A protein surface that mixes acidic side chains with exposed nonpolar ones poses a double problem: a binder has to replace the water around the charges with polar partners while fitting closely against the hydrophobic groups. The site studied here, on a rhodanese-related sulfurtransferase, was of this kind and consisted mostly of loops. The binder was a nanobody, with residues numbered sequentially along each chain rather than by an antibody scheme.

The target sequence was: MDGEISPSEVESLLETAEAPRIVDIRSPAAFRRGHIPGSENIPFDELPQRVESLAEADRIVTVCPHGQASVQAARLIGSYEGTDTARVESMHGGLTEWDGEFDTETTDATEGPDAPF

The starting nanobody was: EVQLVESGGGLVQPGGSLRLSCAASGFSFRLAAMGWFRQAPGQEREFVAAIRWSGSRTDYSDSAEGRFTISRDNAKNTVYLQMNSLKPEDTGVYFCARRIMKFEEPPRTVWGQGTQVTVSS

Modelled complex:
Amino acid sequence: MDGEISPSEVESLLETAEAPRIVDIRSPAAFRRGHIPGSENIPFDELPQRVESLAEADRIVTVCPHGQASVQAARLIGSYEGTDTARVESMHGGLTEWDGEFDTETTDATEGPDAPF
Amino acid sequence: EVQLVESGGGLVQPGGSLRLSCAASGFSFRLAAMGWFRQAPGQEREFVAAIRWSGSRTDYSDSAEGRFTISRDNAKNTVYLQMNSLKPEDTGVYFCARRIMKFEEPPRTVWGQGTQVTVSS
């Protein structure tokens, strides 16, 4: 684990060519309701089995609601030899401190004025 | 300050085409989902099209599917709606929209002022 990164730093990186792979460790249902644009959902309990999908990443940032469980996720990723050259950080304060854009990649709503938006 | 300014509306005959533009400022346009809505007199605004931040995900209403194309140009902070095969029922004011979503807060929408599209002989 390469420490923590602030939400404002993450937002700045997302606007550049240096965007990290953002790993959202929440449940799929929580992810579908809203997440950081471009982030990937790997629930924490699935991370040991799915960490190899992060091989070849240069920079990884883990996120959760409050920035606590994402620290443990970052340590787990950092202990995997396939990602041992990556910079692995946890987003401090979590999604509760995220002031950037928030997106949904899937719609569960019925059709209407706000349905797929 | 967030601003959305629509243009490109006008009067067109049935079967014609129009391209709407929405110039955006005051937020991280490249990371934002953008959309188009329309409103006929006496009706509620209805969804027409949306485009995700990456540009690879687009969504359309049933009435727009196959005739309308939403696109974005992040270098110009502009979202477009290409409208083909226009019908009289497409008449209305077309609004550009930005959806603001925050963790554990109700979503809200910022609207442009709208541009009139009239499809009539």
């Amino acid at each position: 684990m390469d420490g923590e990164i602030s939400p404002s730093e993450v937002e700045s990186l997302l606007e550049t060519a240096e965007a990290p792979r953002i790993v959202d460790i929440r449940s799929p249902a929580a992810f579908r309701r809203g997440h950081i644009p471009g982030s990937e959902n790997i629930p924490f309990d699935e991370l040991p089995q799915r960490v190899e999908s992060l091989a070849e990443a240069d920079r990884i940032v883990t996120v959760c609601p409050h920035g606590q469980a994402s620290v443990q996720a970052a340590r787990l990723i950092g202990s995997y030899e396939g990602t041992d050259t990556a910079r692995v950080e946890s987003m401090h304060g979590g999604l509760t401190e995220w002031d950037g854009e928030f997106d949904t990649e899937t719609t569960d709503a019925t059709e209407g004025p706000d349905a797929p938006f | 300050e967030v601003q959305l300014v629509e243009s490109g509306g006008g009067l067109v005959q049935p079967g014609g085409s129009l391209r709407l533009s929405c110039a955006a400022s005051g937020f991280s346009f490249r990371l934002a989902a953008m959309g188009w809505f329309r409103q006929a007199p006496g009706q509620e605004r209805e969804f027409v099209a949306a485009i995700r931040w990456s540009g690879s995900r687009t969504d359309y209403s049933d009435s727009a599917e196959g005739r309308f194309t939403i696109s974005r140009d992040n270098a110009k902070n502009t979202v477009y709606l290409q409208m083909n095969s226009l019908k009289p029922e497409d008449t209305g004011v077309y609004f550009c929209a930005r959806r603001i979503m925050k963790f554990e807060e109700p979503p809200r929408t910022v609207w442009g002022q709208g541009t009139q599209v009239t499809v009539s002989s």

All structures and binding outcomes were computed, and none had experimental support.

In the starting model, CDR1 lay against target Leu14, Glu15 and Glu101. Binder Arg52 in CDR2 and Arg98 in CDR3 formed salt bridges with target Asp103 and Glu101, respectively, while binder Phe103 occupied a largely nonpolar patch. Framework residues Phe37 and Phe47 met the target's terminal Pro116 and Phe117. Each mutant was built from, and compared with, the current lead, the best nanobody up to that point.

Mutating Leu31 to Tyr, Ala32 to Tyr and Ala50 to Trp greatly weakened the predicted interaction. In CDR1, Leu31 had rested against target Leu14 and Glu101, and Ala32 against Glu101, while Ala50 in CDR2 had touched target Phe117. The mutant could not be placed reliably on the target. Crowding by three large rings was plausible, although no single mutation could be blamed.

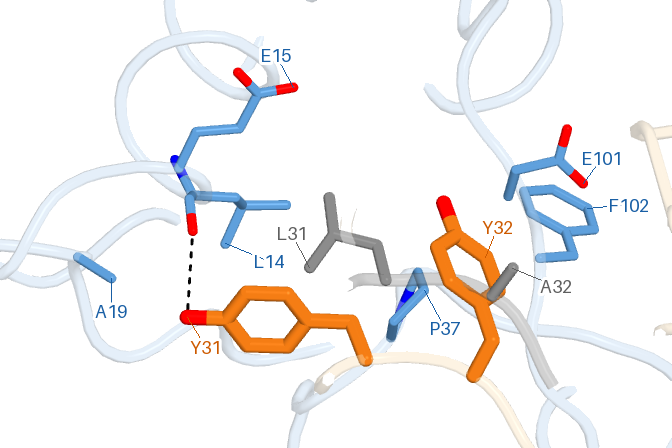
Leu31 to Tyr and Ala32 to Tyr near target Leu14 and Glu101, with old side chains gray, new ones orange and target residues blue. Only one of the repeated predictions is pictured each time, with dashes for its possible hydrogen bonds; the text counts only contacts that most of the models share.

Next to the current lead, the mutant with Ala50 to Arg and Arg98 to Phe was predicted to bind worse. It put a long, charged side chain where alanine had met target Phe117 and removed the charge paired with target Glu101. Either could have been costly, but there was no dependable model of the complex to examine.

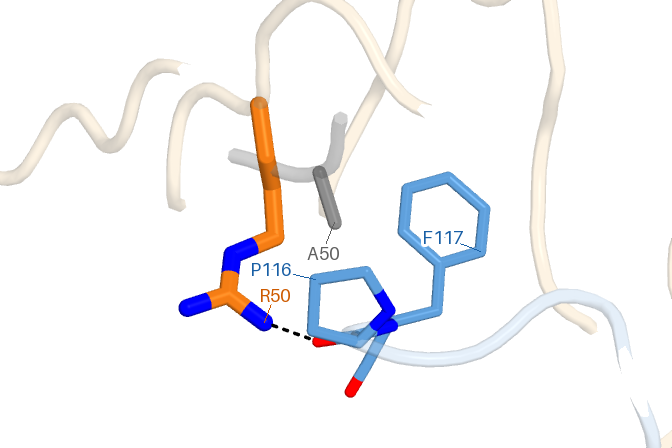
Ala50 to Arg beside target Pro116 and Phe117.

Following mutation of Ala50 to Ser, Arg52 to His and Arg57 to Tyr, all in CDR2, the nanobody was predicted to bind more strongly and became the current lead. Ser50 kept the contact with target Phe117. His52 replaced the salt bridge to target Asp103 with a hydrogen bond and lay against Pro113, giving up bonds to the target backbone at Thr104 and Pro116. Tyr57 made no lasting contact where arginine had only grazed the target. These exchanges did not clearly explain the gain.

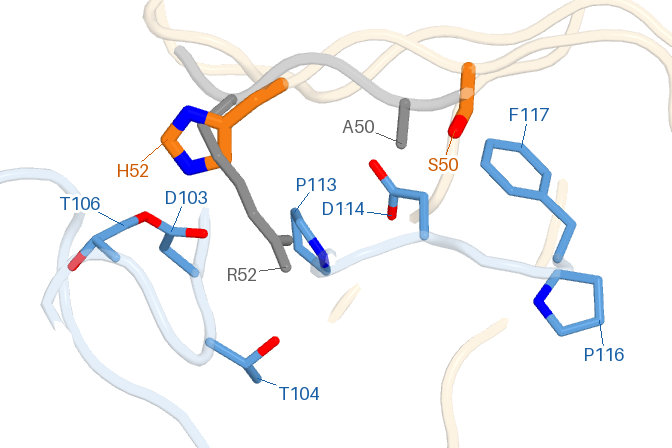
Arg52 to His and Ala50 to Ser among target Asp103, Thr104, Pro113 and Phe117.

The combination of Ala33 to Ile, Gly35 to Asp and Arg98 to Ile was expected to be highly detrimental to binding. The two small CDR1 residues had made little contact, with Gly35 just reaching target Phe117, whereas Arg98 had paired with target Glu101. No credible binding arrangement emerged, perhaps because the salt bridge was removed or because a carboxylate was introduced near a nonpolar ring.

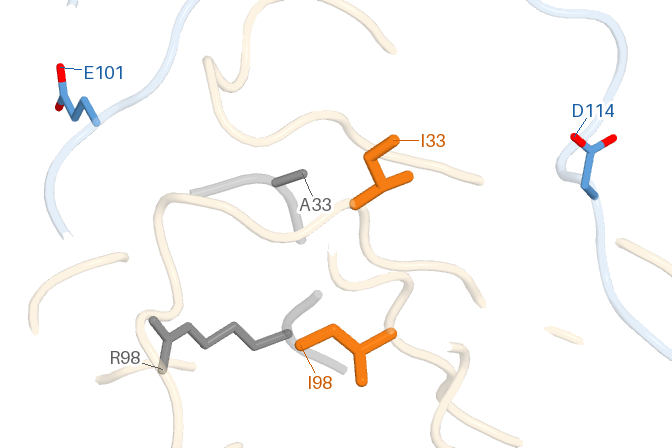
Ala33 to Ile and Arg98 to Ile with target Glu101 and Asp114.

When Phe103 to Leu was introduced in CDR3, the modelled complex was tighter, and this mutant became the current lead. Leucine retained the contacts with target Leu95, Thr96 and Phe102, though in this model it lost the one with Pro65. The gain belonged to this mutation alone, suggesting that a smaller aliphatic group fitted the patch more comfortably than a rigid ring.

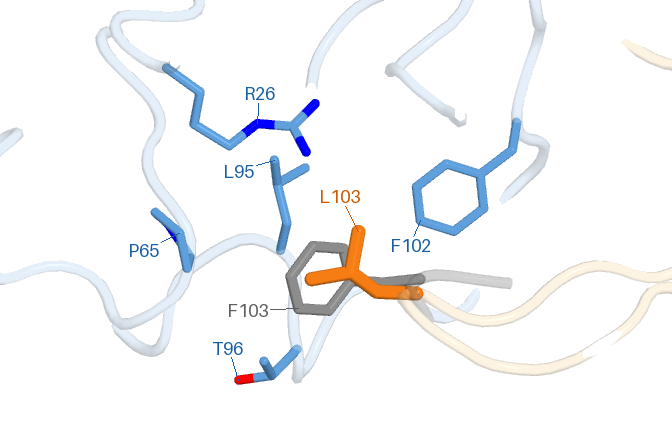
Phe103 to Leu against target Pro65, Leu95, Thr96 and Phe102.

With His52 to Arg included, the nanobody was predicted to fall far short of the current lead. Histidine had hydrogen-bonded to target Asp103 and lain against both it and Pro113; with arginine, the binding geometry was uncertain. Since Arg52 had formed a salt bridge in the starting design, its effect probably depended on the surrounding binder residues.

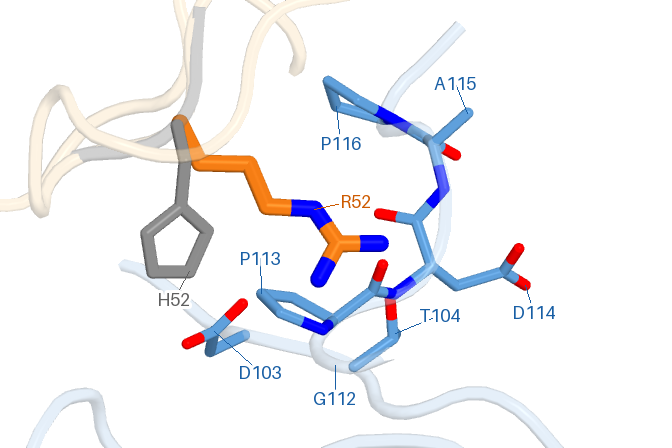
His52 to Arg, overlaid on the earlier design's pose, near target Asp103 and Pro113.

Changing Gly35 to Asp, Asp59 to Arg and Arg98 to Asn severely weakened the computed interaction. Gly35 and the CDR2 residue Asp59 had only brushed target Phe117 and Ala115, respectively, so the clearest loss was the salt bridge from Arg98 to target Glu101, which a neutral amide cannot form. Without a trustworthy structure, the effects of the two new charges remained unknown.

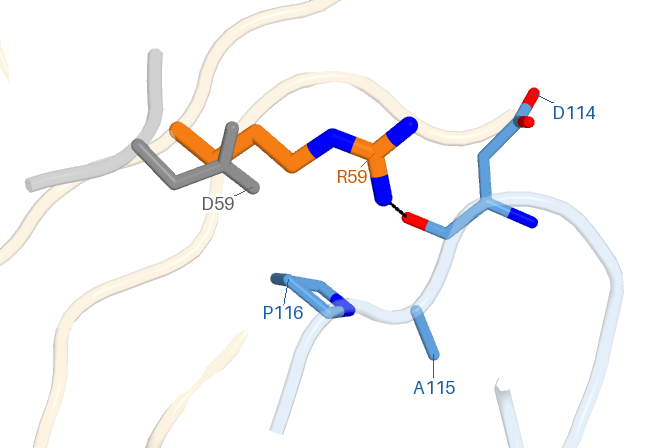
Asp59 to Arg near target Asp114, Ala115 and Pro116.

Compared with the current lead, the mutant carrying Phe27 to Tyr, Arg98 to Ser and Arg99 to Asn was predicted to bind far worse. Phe27 in CDR1 had scarcely reached target Glu101, but Arg98 had paired with that residue and Arg99 had lain along target Pro116 and Phe117. The mutant found no convincing position, plausibly because short polar groups lacked the charge and reach of the CDR3 arginines.

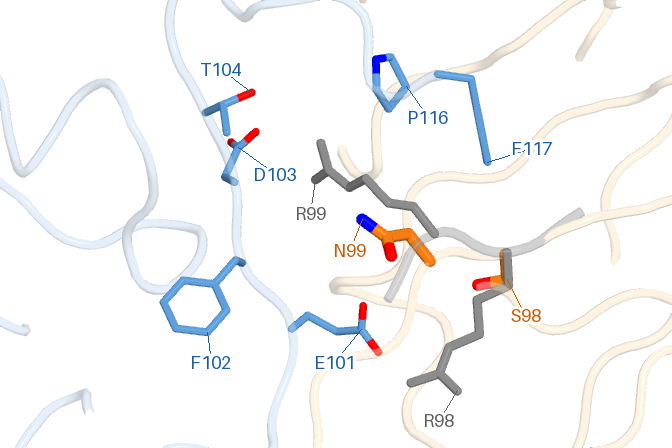
Arg99 to Asn and Arg98 to Ser, overlaid on the earlier design's pose, near target Glu101, Pro116 and Phe117.

After mutation of Arg99 to Val alone, the nanobody was expected to bind much more weakly. Valine still touched target Pro116 and Phe117, as arginine had, so the contacts did not account for the loss. Arginine's length, or its positive charge near an acidic surface, may have mattered.

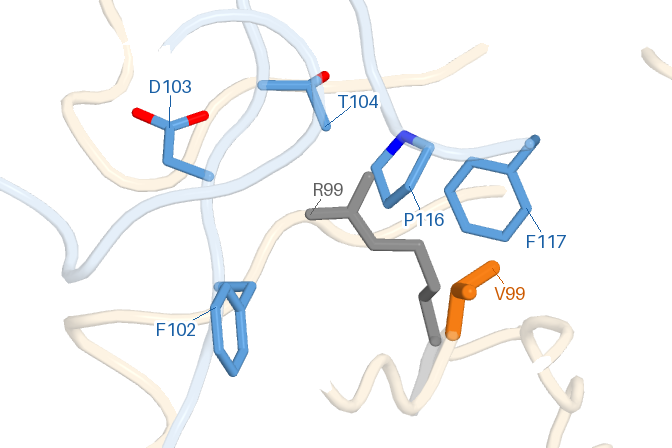
Arg99 to Val among target Phe102, Asp103, Pro116 and Phe117.

Together, Ser50 to Leu, Ala97 to Asp and Leu103 to Tyr were predicted to be very harmful to binding. Ser50 and the CDR3 residue Ala97 had both adjoined target Phe117, while Leu103 had met target Leu95, Thr96 and Phe102. The complex could not be modelled with confidence. Added bulk or charge around the terminal ring, or a polar aromatic group in the nonpolar patch, might each have contributed.

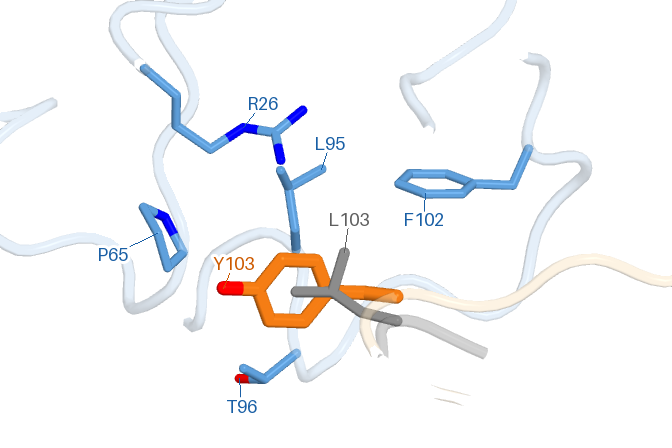
Leu103 to Tyr against target Pro65, Leu95, Thr96 and Phe102.

When Gly35 to Ile was introduced, the predicted complex was far weaker. Glycine had made only glancing contact with target Phe117, yet the mutant had no well-defined placement. The absence of a side chain probably left room for that ring or preserved the nanobody's local fold.

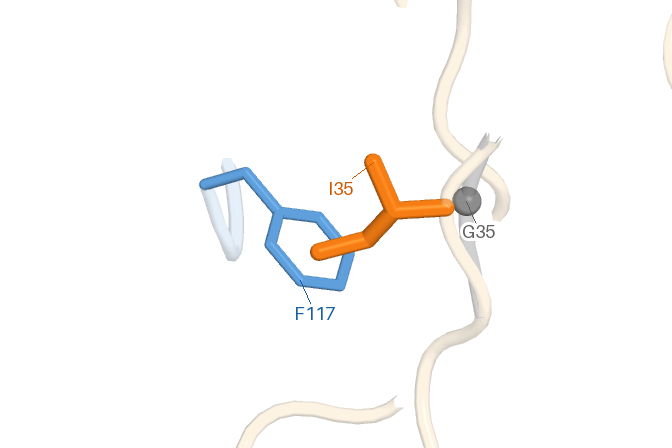
Gly35 to Ile, overlaid on the earlier design's pose, beside target Phe117.

With Tyr57 to Arg and Thr109 to Tyr, the nanobody was expected to outbind the current lead, which it replaced. Arg57 gave up tyrosine's contacts with target Gly112 and Pro113, present in the lead's model, and only skimmed Asp103 and Thr104. In CDR3, where threonine had hardly reached target Phe117, Tyr109 lay against Ala115, Pro116 and Phe117 and hydrogen-bonded to the Phe117 backbone. Nearby packing rearranged, with binder Phe37 and Phe47 taking over target Pro116 from Ala33 and Ser50. Better enclosure of the target's tail was a likely explanation, although neither mutation was tested alone.

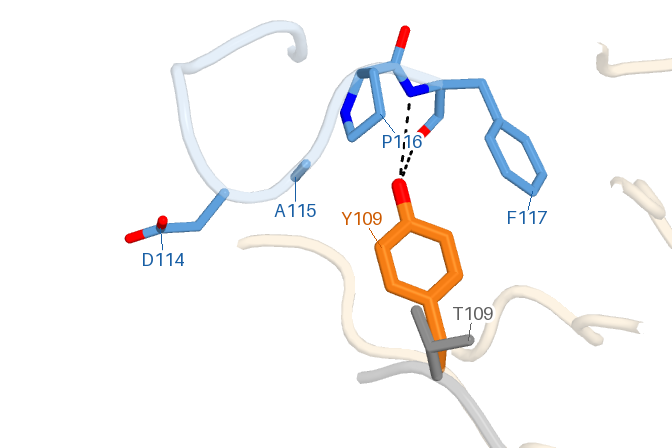
Thr109 to Tyr beside target Ala115, Pro116 and Phe117.

Mutating Ser50 to Ala, His52 to Arg and Ile100 to Val weakened the predicted interaction. Ala50 still met target Phe117, and position 100 in CDR3 made no persistent contact before or after. Arg52 exchanged histidine's hydrogen bond to target Asp103 for a salt bridge and bonded to Thr104, while binder Arg99 also paired with Asp103. These apparently favorable contacts left the decline unexplained.

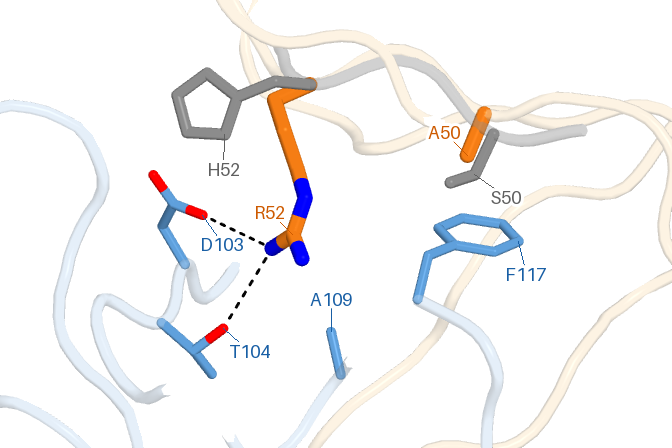
His52 to Arg and Ser50 to Ala near target Asp103, Thr104 and Phe117.

Next to the current lead, the mutant with His52 to Arg, Ser54 to Asp and Ile100 to Val was predicted to bind better, and all three mutations were carried forward. Arg52 again formed a salt bridge with target Asp103, while positions 54 and 100 remained without stable target contacts. This mutant differed from the preceding one only in having Ser50 and Asp54, so one or both made the difference, possibly by influencing the shape of CDR2.

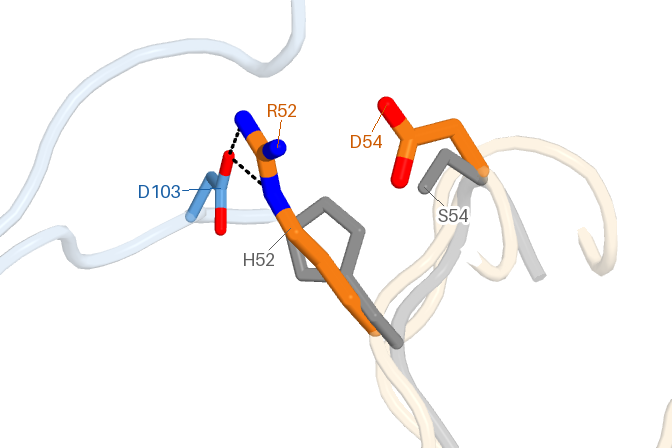
His52 to Arg and Ser54 to Asp with target Asp103.

Following Ala32 to Tyr and Pro107 to Ile, computed binding was much weaker. Tyr32 kept alanine's contact with target Glu101 and added hydrogen bonds to its backbone and to Glu11. In CDR3, Ile107 met target Glu111 and Ala115, whereas proline had grazed Phe117. However, binder Leu31 lost its contacts with target Pro37 and Glu101, and the salt bridge to Glu101 passed from binder Arg98 to Arg99. The new contacts seemingly failed to repay this disruption.

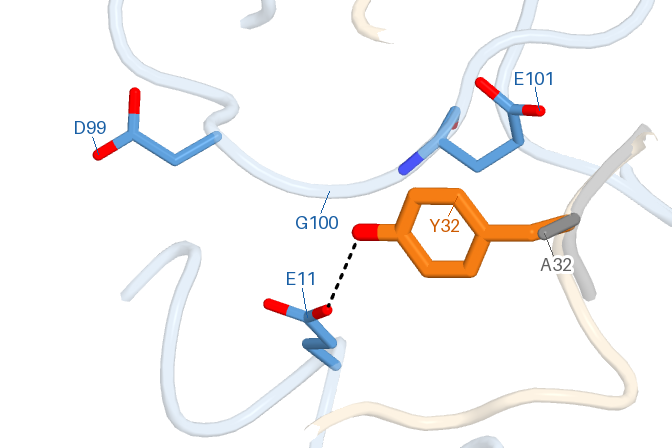
Ala32 to Tyr near target Glu11, Gly100 and Glu101.

The set of Ser50 to Met, Trp53 to Leu and Arg57 to Asn was expected to be strongly detrimental. Within CDR2, Ser50 had adjoined target Phe117 and Arg57 had been peripheral, while Trp53 had covered target Pro37, Gly38 and Asp103 and hydrogen-bonded to the aspartate. No reliable complex was obtained. Leucine lacks the broad face and hydrogen-bond donor of an indole, which offered one explanation; crowding by Met50 offered another.

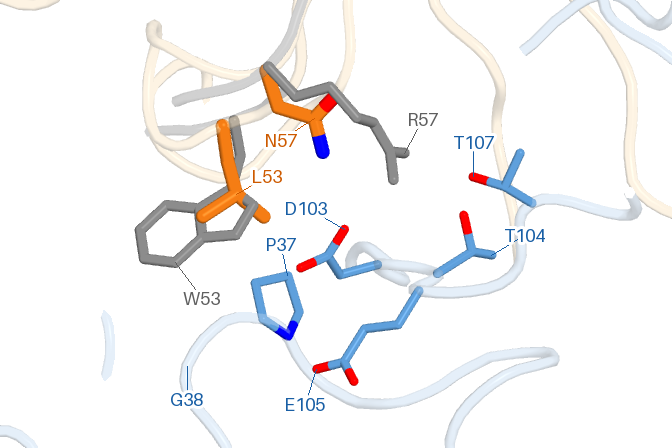
Trp53 to Leu and Arg57 to Asn, overlaid on the earlier design's pose, near target Pro37, Gly38, Asp103 and Thr107.

When Ser50 to Asn, Arg52 to Lys and Arg98 to Ser were introduced, the modelled complex was weaker. Asn50 stayed against target Phe117, and Lys52 preserved the salt bridge to target Asp103 while bonding to the Thr104 backbone. Binder Arg57 also gained a hold on target Thr106. Ser98, however, no longer engaged target Glu101, making that lost charge pair the likeliest cause.

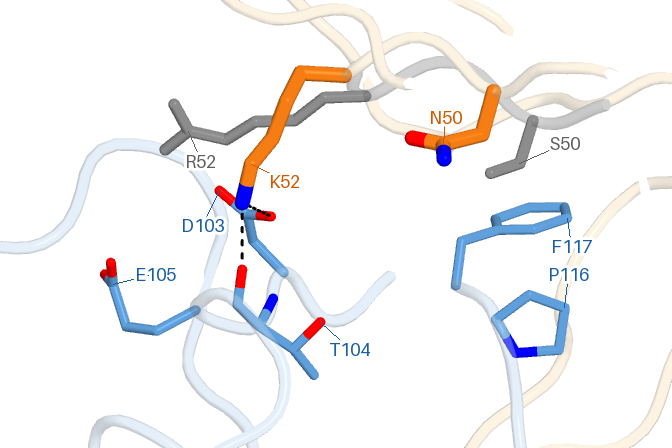
Arg52 to Lys and Ser50 to Asn among target Asp103, Thr104 and Phe117.

With Ser28 to Thr, Ala32 to Ser and Met101 to Ile, the nanobody was predicted to underperform the current lead by a wide margin. Thr28 kept the hydrogen bond to target Glu15, Ser32 bonded to target Glu101 where alanine had simply touched it, and Ile101 added target Asp103 to methionine's contacts with Phe102 and Thr104. Yet the whole binder shifted, breaking its Lys102 salt bridge to target Asp99 and its Arg99 bond to the target Phe102 backbone. That displacement may have outweighed the local gains.

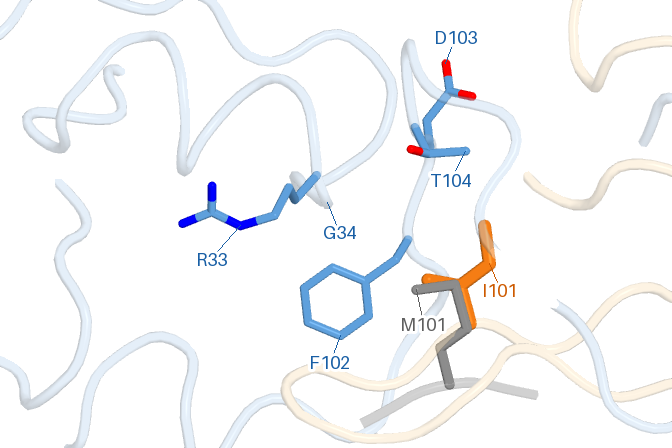
Met101 to Ile against target Phe102, Asp103 and Thr104.

The best design overall was therefore the lead obtained with His52 to Arg, Ser54 to Asp and Ile100 to Val, and it was predicted to bind far better than the starting nanobody. Its net mutations were Ala50 to Ser, Ser54 to Asp, Ile100 to Val, Phe103 to Leu and Thr109 to Tyr, positions 52 and 57 having returned to arginine.

Its sequence was: EVQLVESGGGLVQPGGSLRLSCAASGFSFRLAAMGWFRQAPGQEREFVASIRWDGSRTDYSDSAEGRFTISRDNAKNTVYLQMNSLKPEDTGVYFCARRVMKLEEPPRYVWGQGTQVTVSS

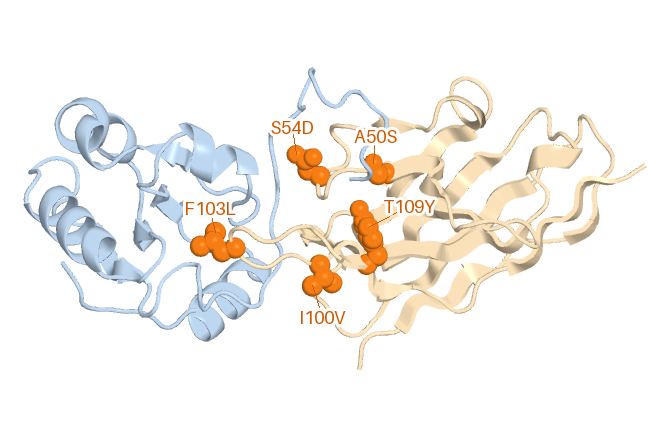
The final complex, with the target pale blue, the binder pale orange and side chains that differ from the start shown as orange spheres.

Overall, the predictions favored a binder that matched the target's acidic loop with long basic side chains: Arg98 for target Glu101, Lys102 for Asp99 and, given suitable neighbors, Arg52 for Asp103. Binder Glu104 supplied the opposite pairing with target Arg33, and arginine was strongly preferred to valine at binder position 99. For nonpolar packing, the models favored leucine over phenylalanine at binder position 103 and retained Leu31, Trp53 and Met101. They enclosed the target's Pro116 and Phe117 with the binder's aromatic Phe37, Phe47 and Tyr109, alongside the small Gly35 and Ser50.

The predictions disfavored every mutant that replaced binder Arg98 or Gly35, enlarged Ala32 or put a large side chain at position 50, although of these changes only Gly35 to Ile was examined alone. Extra contacts were no guarantee of better predicted binding, and the favored designs kept the Arg98 salt bridge while leaving room for the target's terminal ring.